The binder covered a largely helical surface of the bacterial ECF RNA polymerase sigma factor SigL, where nonpolar side chains lay among lysines and arginines. It was a 70-residue minibinder with three helices.

Target sequence: MKNDFNLSECFDEFHRDLFRFLVKLTGDVHESEDILQDAYVRAYLKSALFNPDRGSLKNWVYKIAINIYYDRERYRAREEKAVAQYYDELYREAETGGSELNFEYSKEMINAAVMMLAPDRRAIFLLSIKTPLRDVAEILSIAEGTVKSRLFYIRKELCANLKKICEEENL

Starting binder: MSDELEEYAKEMLRTYYYLILKEDGEDGEESMEAAFEDDETTLEELSEEEAEELLEELLKEFKEAMKKRR

Predicted structure:
């Protein structure tokens, strides 16, 4: 196993993608920077525990980062409040900045629906966008079929969340 | 009838997925096929601008379908 040199070099290759994932996951650039730095430090300090026969270094660092996120979310318990605040901001900007139906507004509606997901389901969904499902399974230490079945129900939950966000007289 | 809203939502999520991959400069055809059970979408034939317009249209149709359920 090549720990110190390869870790730094490998991290440089994927840290931007990991950061973008964390920003979407947390909704907070500063928190994402903190998680990214903490993940690198933990990976460096625990590099002797990495086993290349059980998975890639990239996936291992992703797993560390996601676990840091889970610990922070358990401590904070802020998922529903964050969604409410984010949704209110989205509507104010849409009313002042342009059409309700422009691409930025449509994308932010989906982002709000994603933020309503519980932390573990949010991580699975966001990770699956750019990551092959077998790698998602490796990162999360679950069977690939379990990833697929969870994604199926997560998409149904997202539809329900979109319904909730589409306000006024709809309900 | 209730499937109409789920179909619009599914297509919105598929289009969102595609646009995020394009934003990062990735060709996520394999990931999209796995995630959406190999649906017969032709999103890869759309430009980024065309996919953005599709997402806007899907949201509009979703909202209209929501109003019909009153």
């Amino acid at each position: 196993m090549k720990n110190d040199f390869n870790l730094s070099e490998c991290f440089d290759e994927f840290h931007r993608d990991l950061f973008r994932f964390l920003v979407k996951l947390t909704g907070d650039v500063h928190e994402s920077e903190d998680i990214l730095q903490d993940a690198y430090v933990r990976a460096y300090l625990k590099s002797a525990l990495f086993n290349p026969d059980r998975g890639s270094l990239k996936n291992w660092v992703y797993k560390i980062a996601i676990n840091i996120y889970y610990d922070r979310e358990r401590y904070r318990a802020r998922e529903e409040k964050a969604v409410a605040q984010y949704y209110d901001e989205l509507y104010r900007e849409a009313e002042t900045g342009g059409s309700e139906l422009n691409f930025e507004y449509s994308k932010e509606m989906i982002n709000a629906a994603v933020m309503m997901l519980a932390p573990d389901r949010r991580a699975i969904f966001l990770l699956s966008i750019k990551t092959p499902l077998r790698d998602v399974a490796e990162i999360l230490s679950i069977a690939e079929g379990t990833v697929k079945s969870r994604l199926f129900y997560i998409r149904k939950e997202l539809c329900a969340n979109l319904k909730k966000i589409c306000e006024e007289e709809n309900l | 009838m209730s499937d109409e809203l789920e179909e619009y939502a599914k297509e919105m999520l598929r289009t969102y997925y595609y646009l995020i991959l394009k934003e990062d400069g990735e060709d996520g055809e394999e990931s999209m096929e796995a995630a959406f059970e190999d649906d017969e979408t032709t999103l890869e034939e759309l430009s980024e601008e065309e996919a953005e317009e599709l997402l806007e249209e899907l949201l509009k149709e979703f909202k209209e379908a929501m109003k019909k359920r009153r």

Every structure and every effect on binding described here was a computed estimate, and none was measured. Each step altered the best design so far, called the parent.

Step 1 made the changes I20L and D24P in helix 1. Binder Ile20 had rested against target Lys24 and Ile129, and binder Asp24 had formed salt bridges with target Arg20 and Lys130. Judged against the parent, the pair conferred greatly diminished predicted binding. The variant could not be placed reliably on the target and was dropped. Proline removed a well-paired negative charge and may have distorted the helix, though its effect could not be separated from that of the leucine.

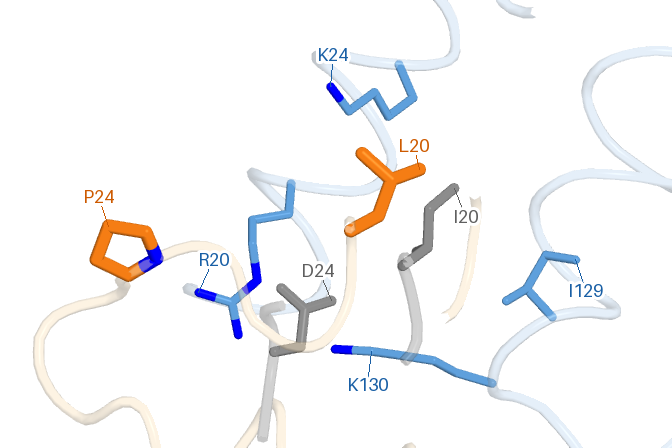
I20L and D24P, with old side chains in gray, new ones in orange, and target Arg20, Lys24, Ile129 and Lys130 in blue. Only one of the repeated predictions is pictured each time, with dashes for its possible hydrogen bonds; the text goes by what most predictions agree on, which may be fewer bonds.

In step 2 the binder was altered by Y16P and A35Y. Tyr16, in helix 1, had touched target Lys107, Ile110 and Phe125 and hydrogen-bonded to Asn111, while the backbone of Ala35, in helix 2, had bonded to target Arg155. The modelled grip was loosened severely, and the parent stayed. No trustworthy complex emerged. A mid-helix proline probably cost both helical structure and aromatic packing, and tyrosine may have been too bulky for position 35.

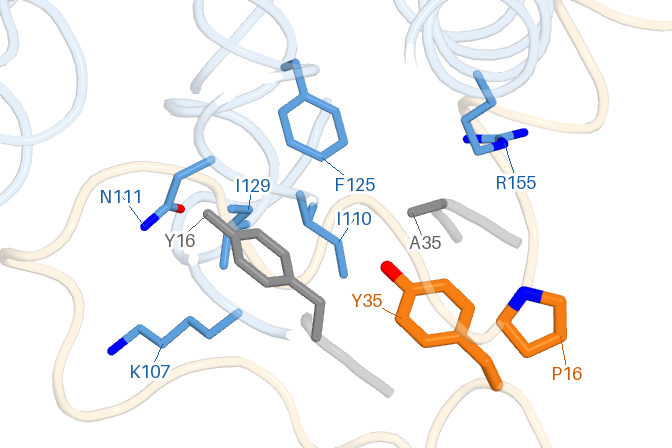
Y16P and A35Y laid onto the parent's pose, among target Lys107, Ile110, Asn111, Phe125, Ile129 and Arg155.

Step 3 combined A35E, at the alanine bonded to target Arg155, with M66S, at a helix 3 methionine lying against target Lys163. With these changes, affinity was predicted to decrease, and neither was kept. The binding arrangement became uncertain. Both changes put polar groups in place of nonpolar ones, which could be costly where the interface excluded water.

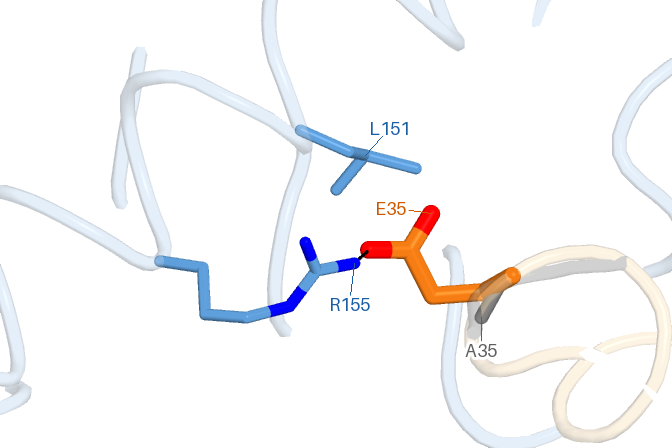
A35E beside target Leu151 and Arg155.

Step 4 introduced K10L and Y17F in helix 1. Lys10 had made no lasting contact, and Tyr17 had leaned on target Ser128 and Ile129. The predicted affinity far exceeded that of the parent, and both changes were carried forward. Leu10 reached target Arg155 and Cys159, while Phe17 settled against target Phe125, Leu126 and Ile129. Nearby, binder Leu13 exchanged its contact with target Arg155 for Ile110 and Leu162. Leucine probably widened the helix's nonpolar face, and a ring without a hydroxyl may have suited its oily surroundings, but neither change was tested alone.

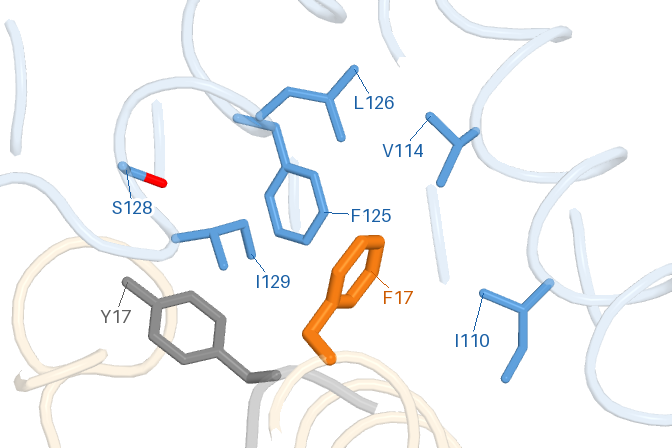
Y17F among target Ile110, Val114, Phe125, Leu126, Ser128 and Ile129.

Step 5 shortened two helix 1 side chains with E6D and M12T. Glu6 had formed a salt bridge with target Lys156 and touched Cys159, while Met12 had only grazed target Met109 and Ile110. Relative to the parent, the pair conferred much weaker computed binding and was discarded. Asp6 still touched target Cys159 but paired with Lys163 instead, and Thr12 met target Ile110. In helix 3, binder Phe62 and Lys63 lost their packing against target Met109 and Tyr105, respectively. Aspartate may have been too short to reach Lys156, and both new residues generally favor helices less than those they replaced.

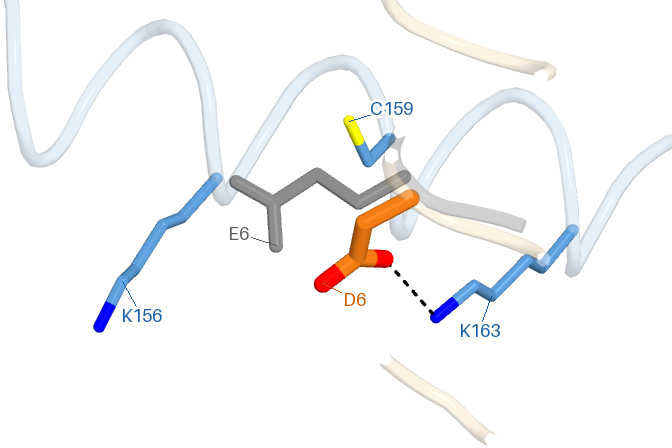
E6D with target Lys156, Cys159 and Lys163.

Step 6 altered the binder by L21D in helix 1 and A34L in helix 2. Leu21 had covered target Ile129 and Lys130, and Ala34 had sat against target Ser128 and Leu133. The predicted hold slackened sharply, so the parent was retained. Asp21 gained a salt bridge to target Lys24 but left Ile129, and Leu34 lay against target Pro132 instead of the alanine's partners. Contacts along helix 1 also shifted. The new charge pair perhaps failed to repay the lost nonpolar contact, or the larger leucine displaced the binder.

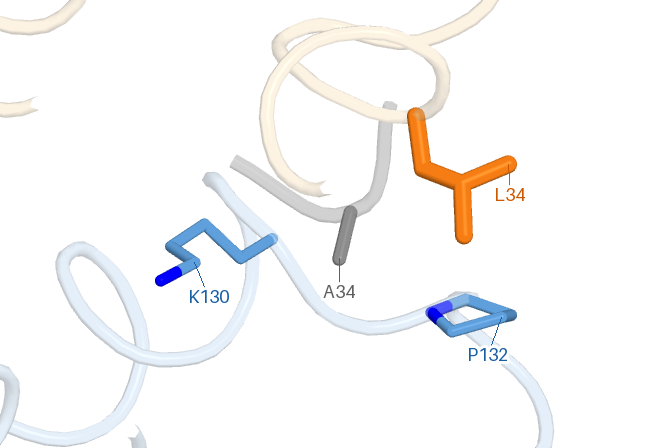
A34L near target Lys130 and Pro132, with the parent laid onto the new pose.

Step 7 brought M1E at the binder's N terminus and F36I in helix 2. Met1 had touched target Lys163, and Phe36 had lain on target Phe125 and Ile129. Given these changes, affinity was expected to fall steeply, and they were left behind. No dependable binding geometry was found. Isoleucine may have lacked the ring's reach across this nonpolar patch, although the terminal glutamate could also have contributed.

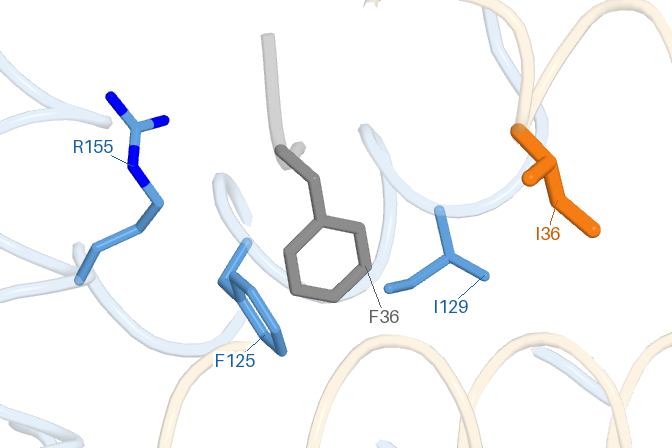
F36I laid onto the parent's pose, with target Phe125, Ile129 and Arg155.

Step 8 replaced two binder methionines through M12F and M66V. Met12 had only brushed target Met109 and Ile110, while Met66 had stretched along target Lys163, Cys166 and Glu167. The computed affinity surpassed the parent's, and the variant took its place. Phe12 nestled among target Ser106, Met109, Ile110 and Leu162, and Val66 retained target Lys163 and Cys166. Binder Tyr16 lost its hydrogen bond to target Asn111 but picked up Phe103. The new ring plausibly filled space that methionine had left open, with valine preserving a nonpolar contact, but the gain belonged to the pair.

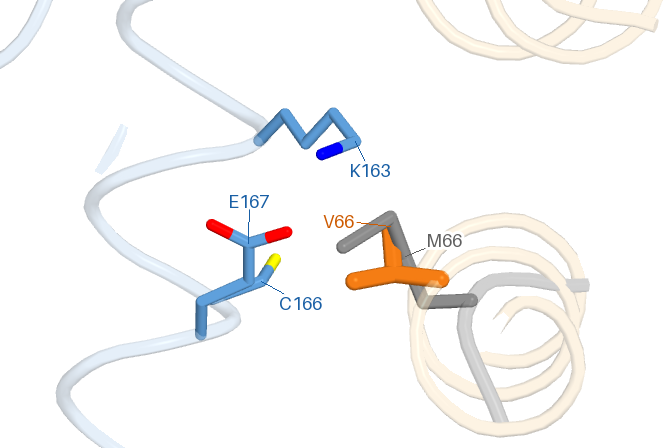
M66V beside target Lys163, Cys166 and Glu167.

Step 9 made L5I and E6L in helix 1 and E37I in the loop after helix 2. Leu5 had touched target Lys163, while Glu6 and Glu37 had formed salt bridges with target Lys156 and Arg155, respectively. Compared with the parent, the set conferred far poorer predicted binding and was not adopted. The variant had no well-defined position on the target. Removing the acidic partners of a basic patch was a likely cause, consistent with the loss of the Lys156 bridge in step 5.

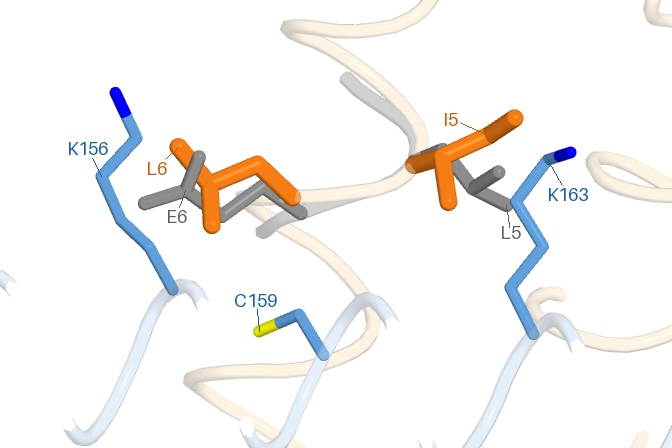
E6L and L5I with target Lys156, Cys159 and Lys163.

In step 10 the binder received M32L and A35V in helix 2 and R69E in helix 3. Met32 had skimmed target Ile129, Ala35 had touched target Ser128 and Ile129 while bonding to Arg155, and Arg69 had lacked a regular partner. The modelled grip was tightened, and this variant became the parent. Leu32 now packed against target Ile129. Val35 kept the alanine's contacts, including the backbone bond, and added target Phe125 and Leu151. Binder Ser31 gained a hydrogen bond to the backbone of target Thr131, whereas Glu69 scarcely reached target Lys163. Position 35 seemed to suit a modest nonpolar group better than the earlier tyrosine or glutamate, though each had come with other changes.

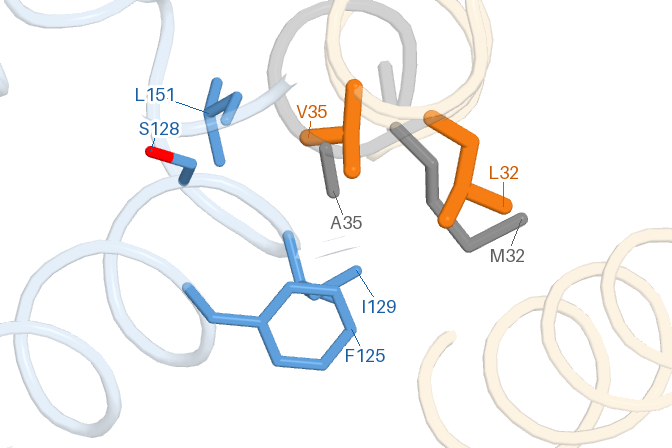
A35V and M32L among target Phe125, Ser128, Ile129 and Leu151.

Step 11 paired L5A with S31E. Binder Leu5 had rested on target Lys163, and Ser31, in helix 2, had touched target Lys130 and bonded to the Thr131 backbone. With both in place, affinity was predicted to stay about where it was, and the parent stood. Ala5 made no steady contact, while Glu31 gave up the hydrogen bond and lay along target Lys130, Thr131 and Pro132. Binder Glu69 formed a salt bridge with target Lys163, so gains and losses may have cancelled.

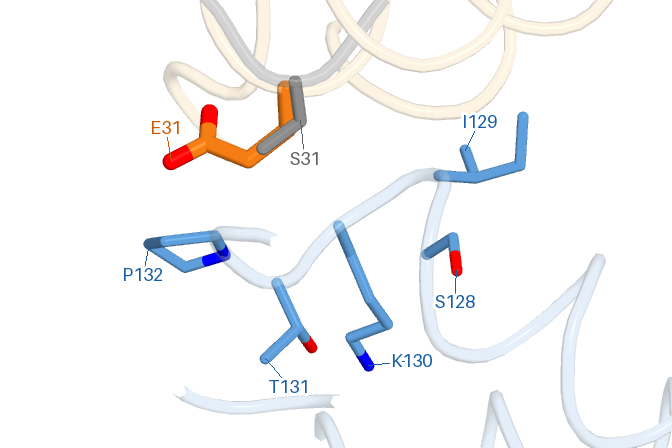
S31E beside target Lys130, Thr131 and Pro132.

Step 12 again replaced the serine beside target Lys130 and Thr131 through S31E, adding T42D at a binder loop position with no stable target contact. The expected affinity roughly equalled the parent's, and neither change was retained. Glu31 again spanned target Lys130 to Pro132, and Asp42 stayed unengaged. The broader packing possibly made up for the missing hydrogen bond.

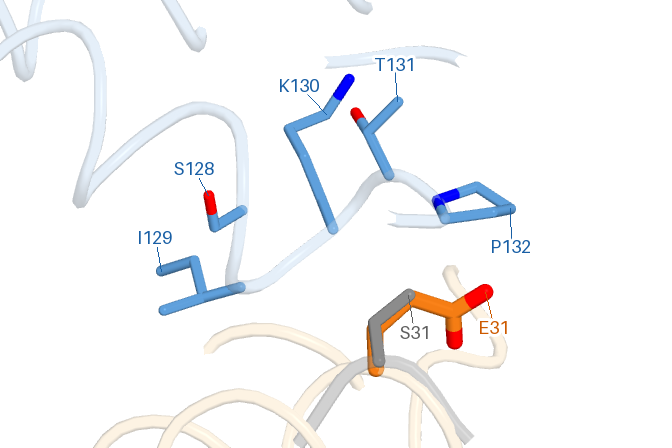
S31E with the target stretch from Ser128 to Pro132.

Step 13 joined S31E to E33N in helix 2 and E48I in helix 3. Of the old residues, only Ser31 had consistently met the target, at Lys130 and Thr131. Judged against the parent, the set conferred essentially no change in modelled binding and was set aside. Glu31 lay as before, and binder Leu21 slipped off target Lys130. Asn33 and Ile48 found no partners, which probably explained why their different chemistry mattered little.

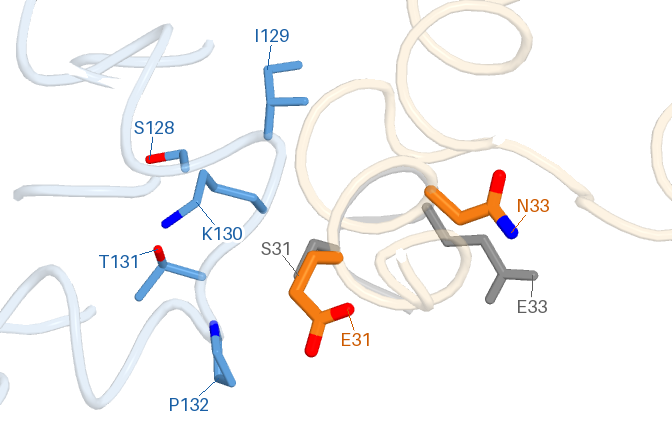
S31E and E33N, shown with target Ser128 to Pro132.

Step 14 altered the binder by I20P in helix 1 and E69I in helix 3. Ile20 had made only glancing contact with target Lys24 and Phe103, as had Glu69 with target Lys163. The predicted grip was loosened drastically, leaving the parent in place. No convincing complex was obtained. The loss of such light contacts hardly explained the result, and disruption of helix 1 by proline seemed likelier. Since leucine here had also accompanied a large loss, a need for isoleucine itself remained possible.

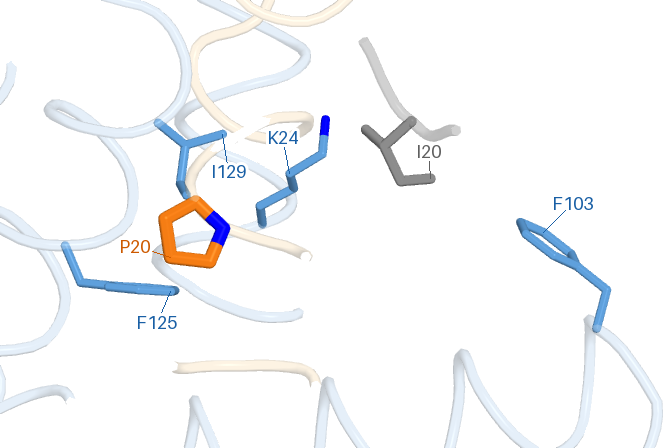
I20P laid onto the parent's pose, near target Lys24, Phe103, Phe125 and Ile129.

Step 15 combined S31E, at the serine bonded to target Thr131, with D39P, at a binder loop residue without a steady partner. In this case affinity was expected to stay more or less put, and the parent was kept. Glu31 once more lined target Lys130, Thr131 and Pro132, and Pro39 did not engage the target. A loop presumably accommodated proline more readily than helix 1 had.

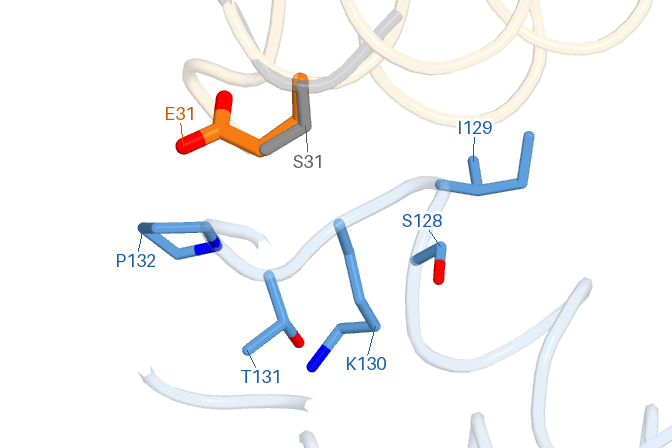
S31E near target Ser128, Ile129, Lys130, Thr131 and Pro132.

Step 16 coupled S31E with the charge reversal E56K in helix 3. Ser31 had met target Lys130 and Thr131, and Glu56 had leaned on target Asn102. The computed affinity about matched that of the parent, which was retained. Glu31 made its familiar contacts, and Lys56 only grazed target Leu101 and Asn102. Binder Glu26 switched its salt bridge from target Arg20 to Lys130. The charge at position 56 appeared to matter little.

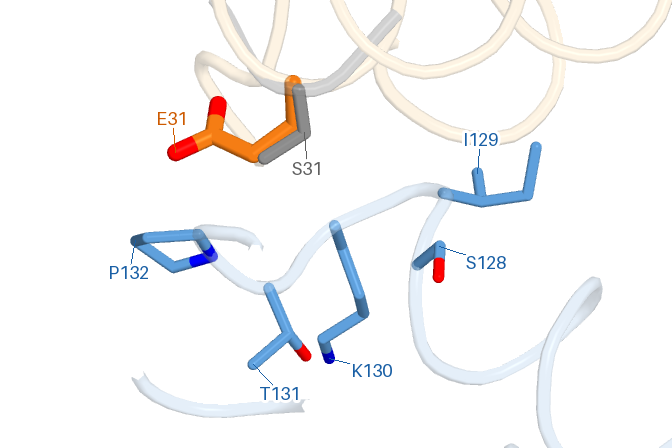
S31E alongside target residues Ser128 through Pro132.

The best design overall was the one from step 10, carrying K10L, M12F, Y17F, M32L, A35V, M66V and R69E. It was predicted to bind far better than the starting binder, and its interface was modelled with confidence.

Final binder: MSDELEEYALEFLRTYFYLILKEDGEDGEESLEAVFEDDETTLEELSEEEAEELLEELLKEFKEAVKKER

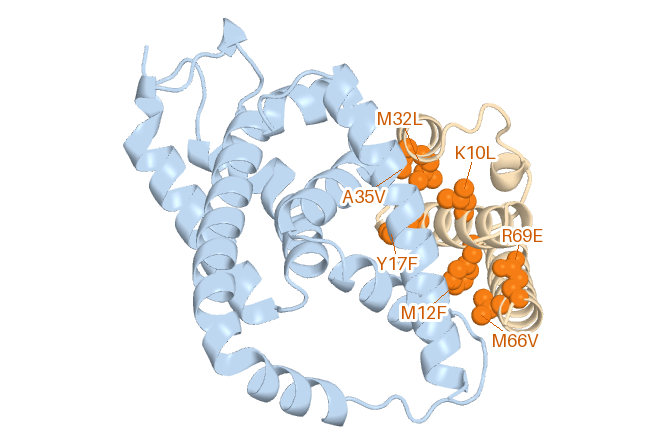
The whole final complex, with the target in pale blue, the binder in pale orange and the side chains that differ from the start as orange spheres.

The predictions favored a continuous nonpolar face on helix 1. Binder Leu10 covered target Arg155 and Cys159, while Phe12, Leu13, Tyr16 and Phe17 gathered around target Ile110 and extended toward Phe103, Phe125 and Leu162. Binder Leu21, Leu32, Val35 and Phe36 covered the patch around target Phe125 and Ile129, with small side chains apparently preferred at 34 and 35 and a ring at 36. In helix 3, nonpolar Leu55, Leu59, Phe62 and Val66 completed the packing. Around this core, the favored designs kept acids opposite the target's bases: binder Glu6 at Lys156, Glu37 at Arg155 and Asp24 at Arg20.

The predictions disfavored variants that put proline in helix 1, removed or shortened those acids, placed polar groups at binder positions 12, 21, 35 or 66, or added much bulk at 34 or 35. They tolerated alanine at 5, glutamate at 31, lysine at 56 and the changes tried away from the interface at 33, 39, 42 and 48. Because every step combined changes, each preference at a single position remained an inference.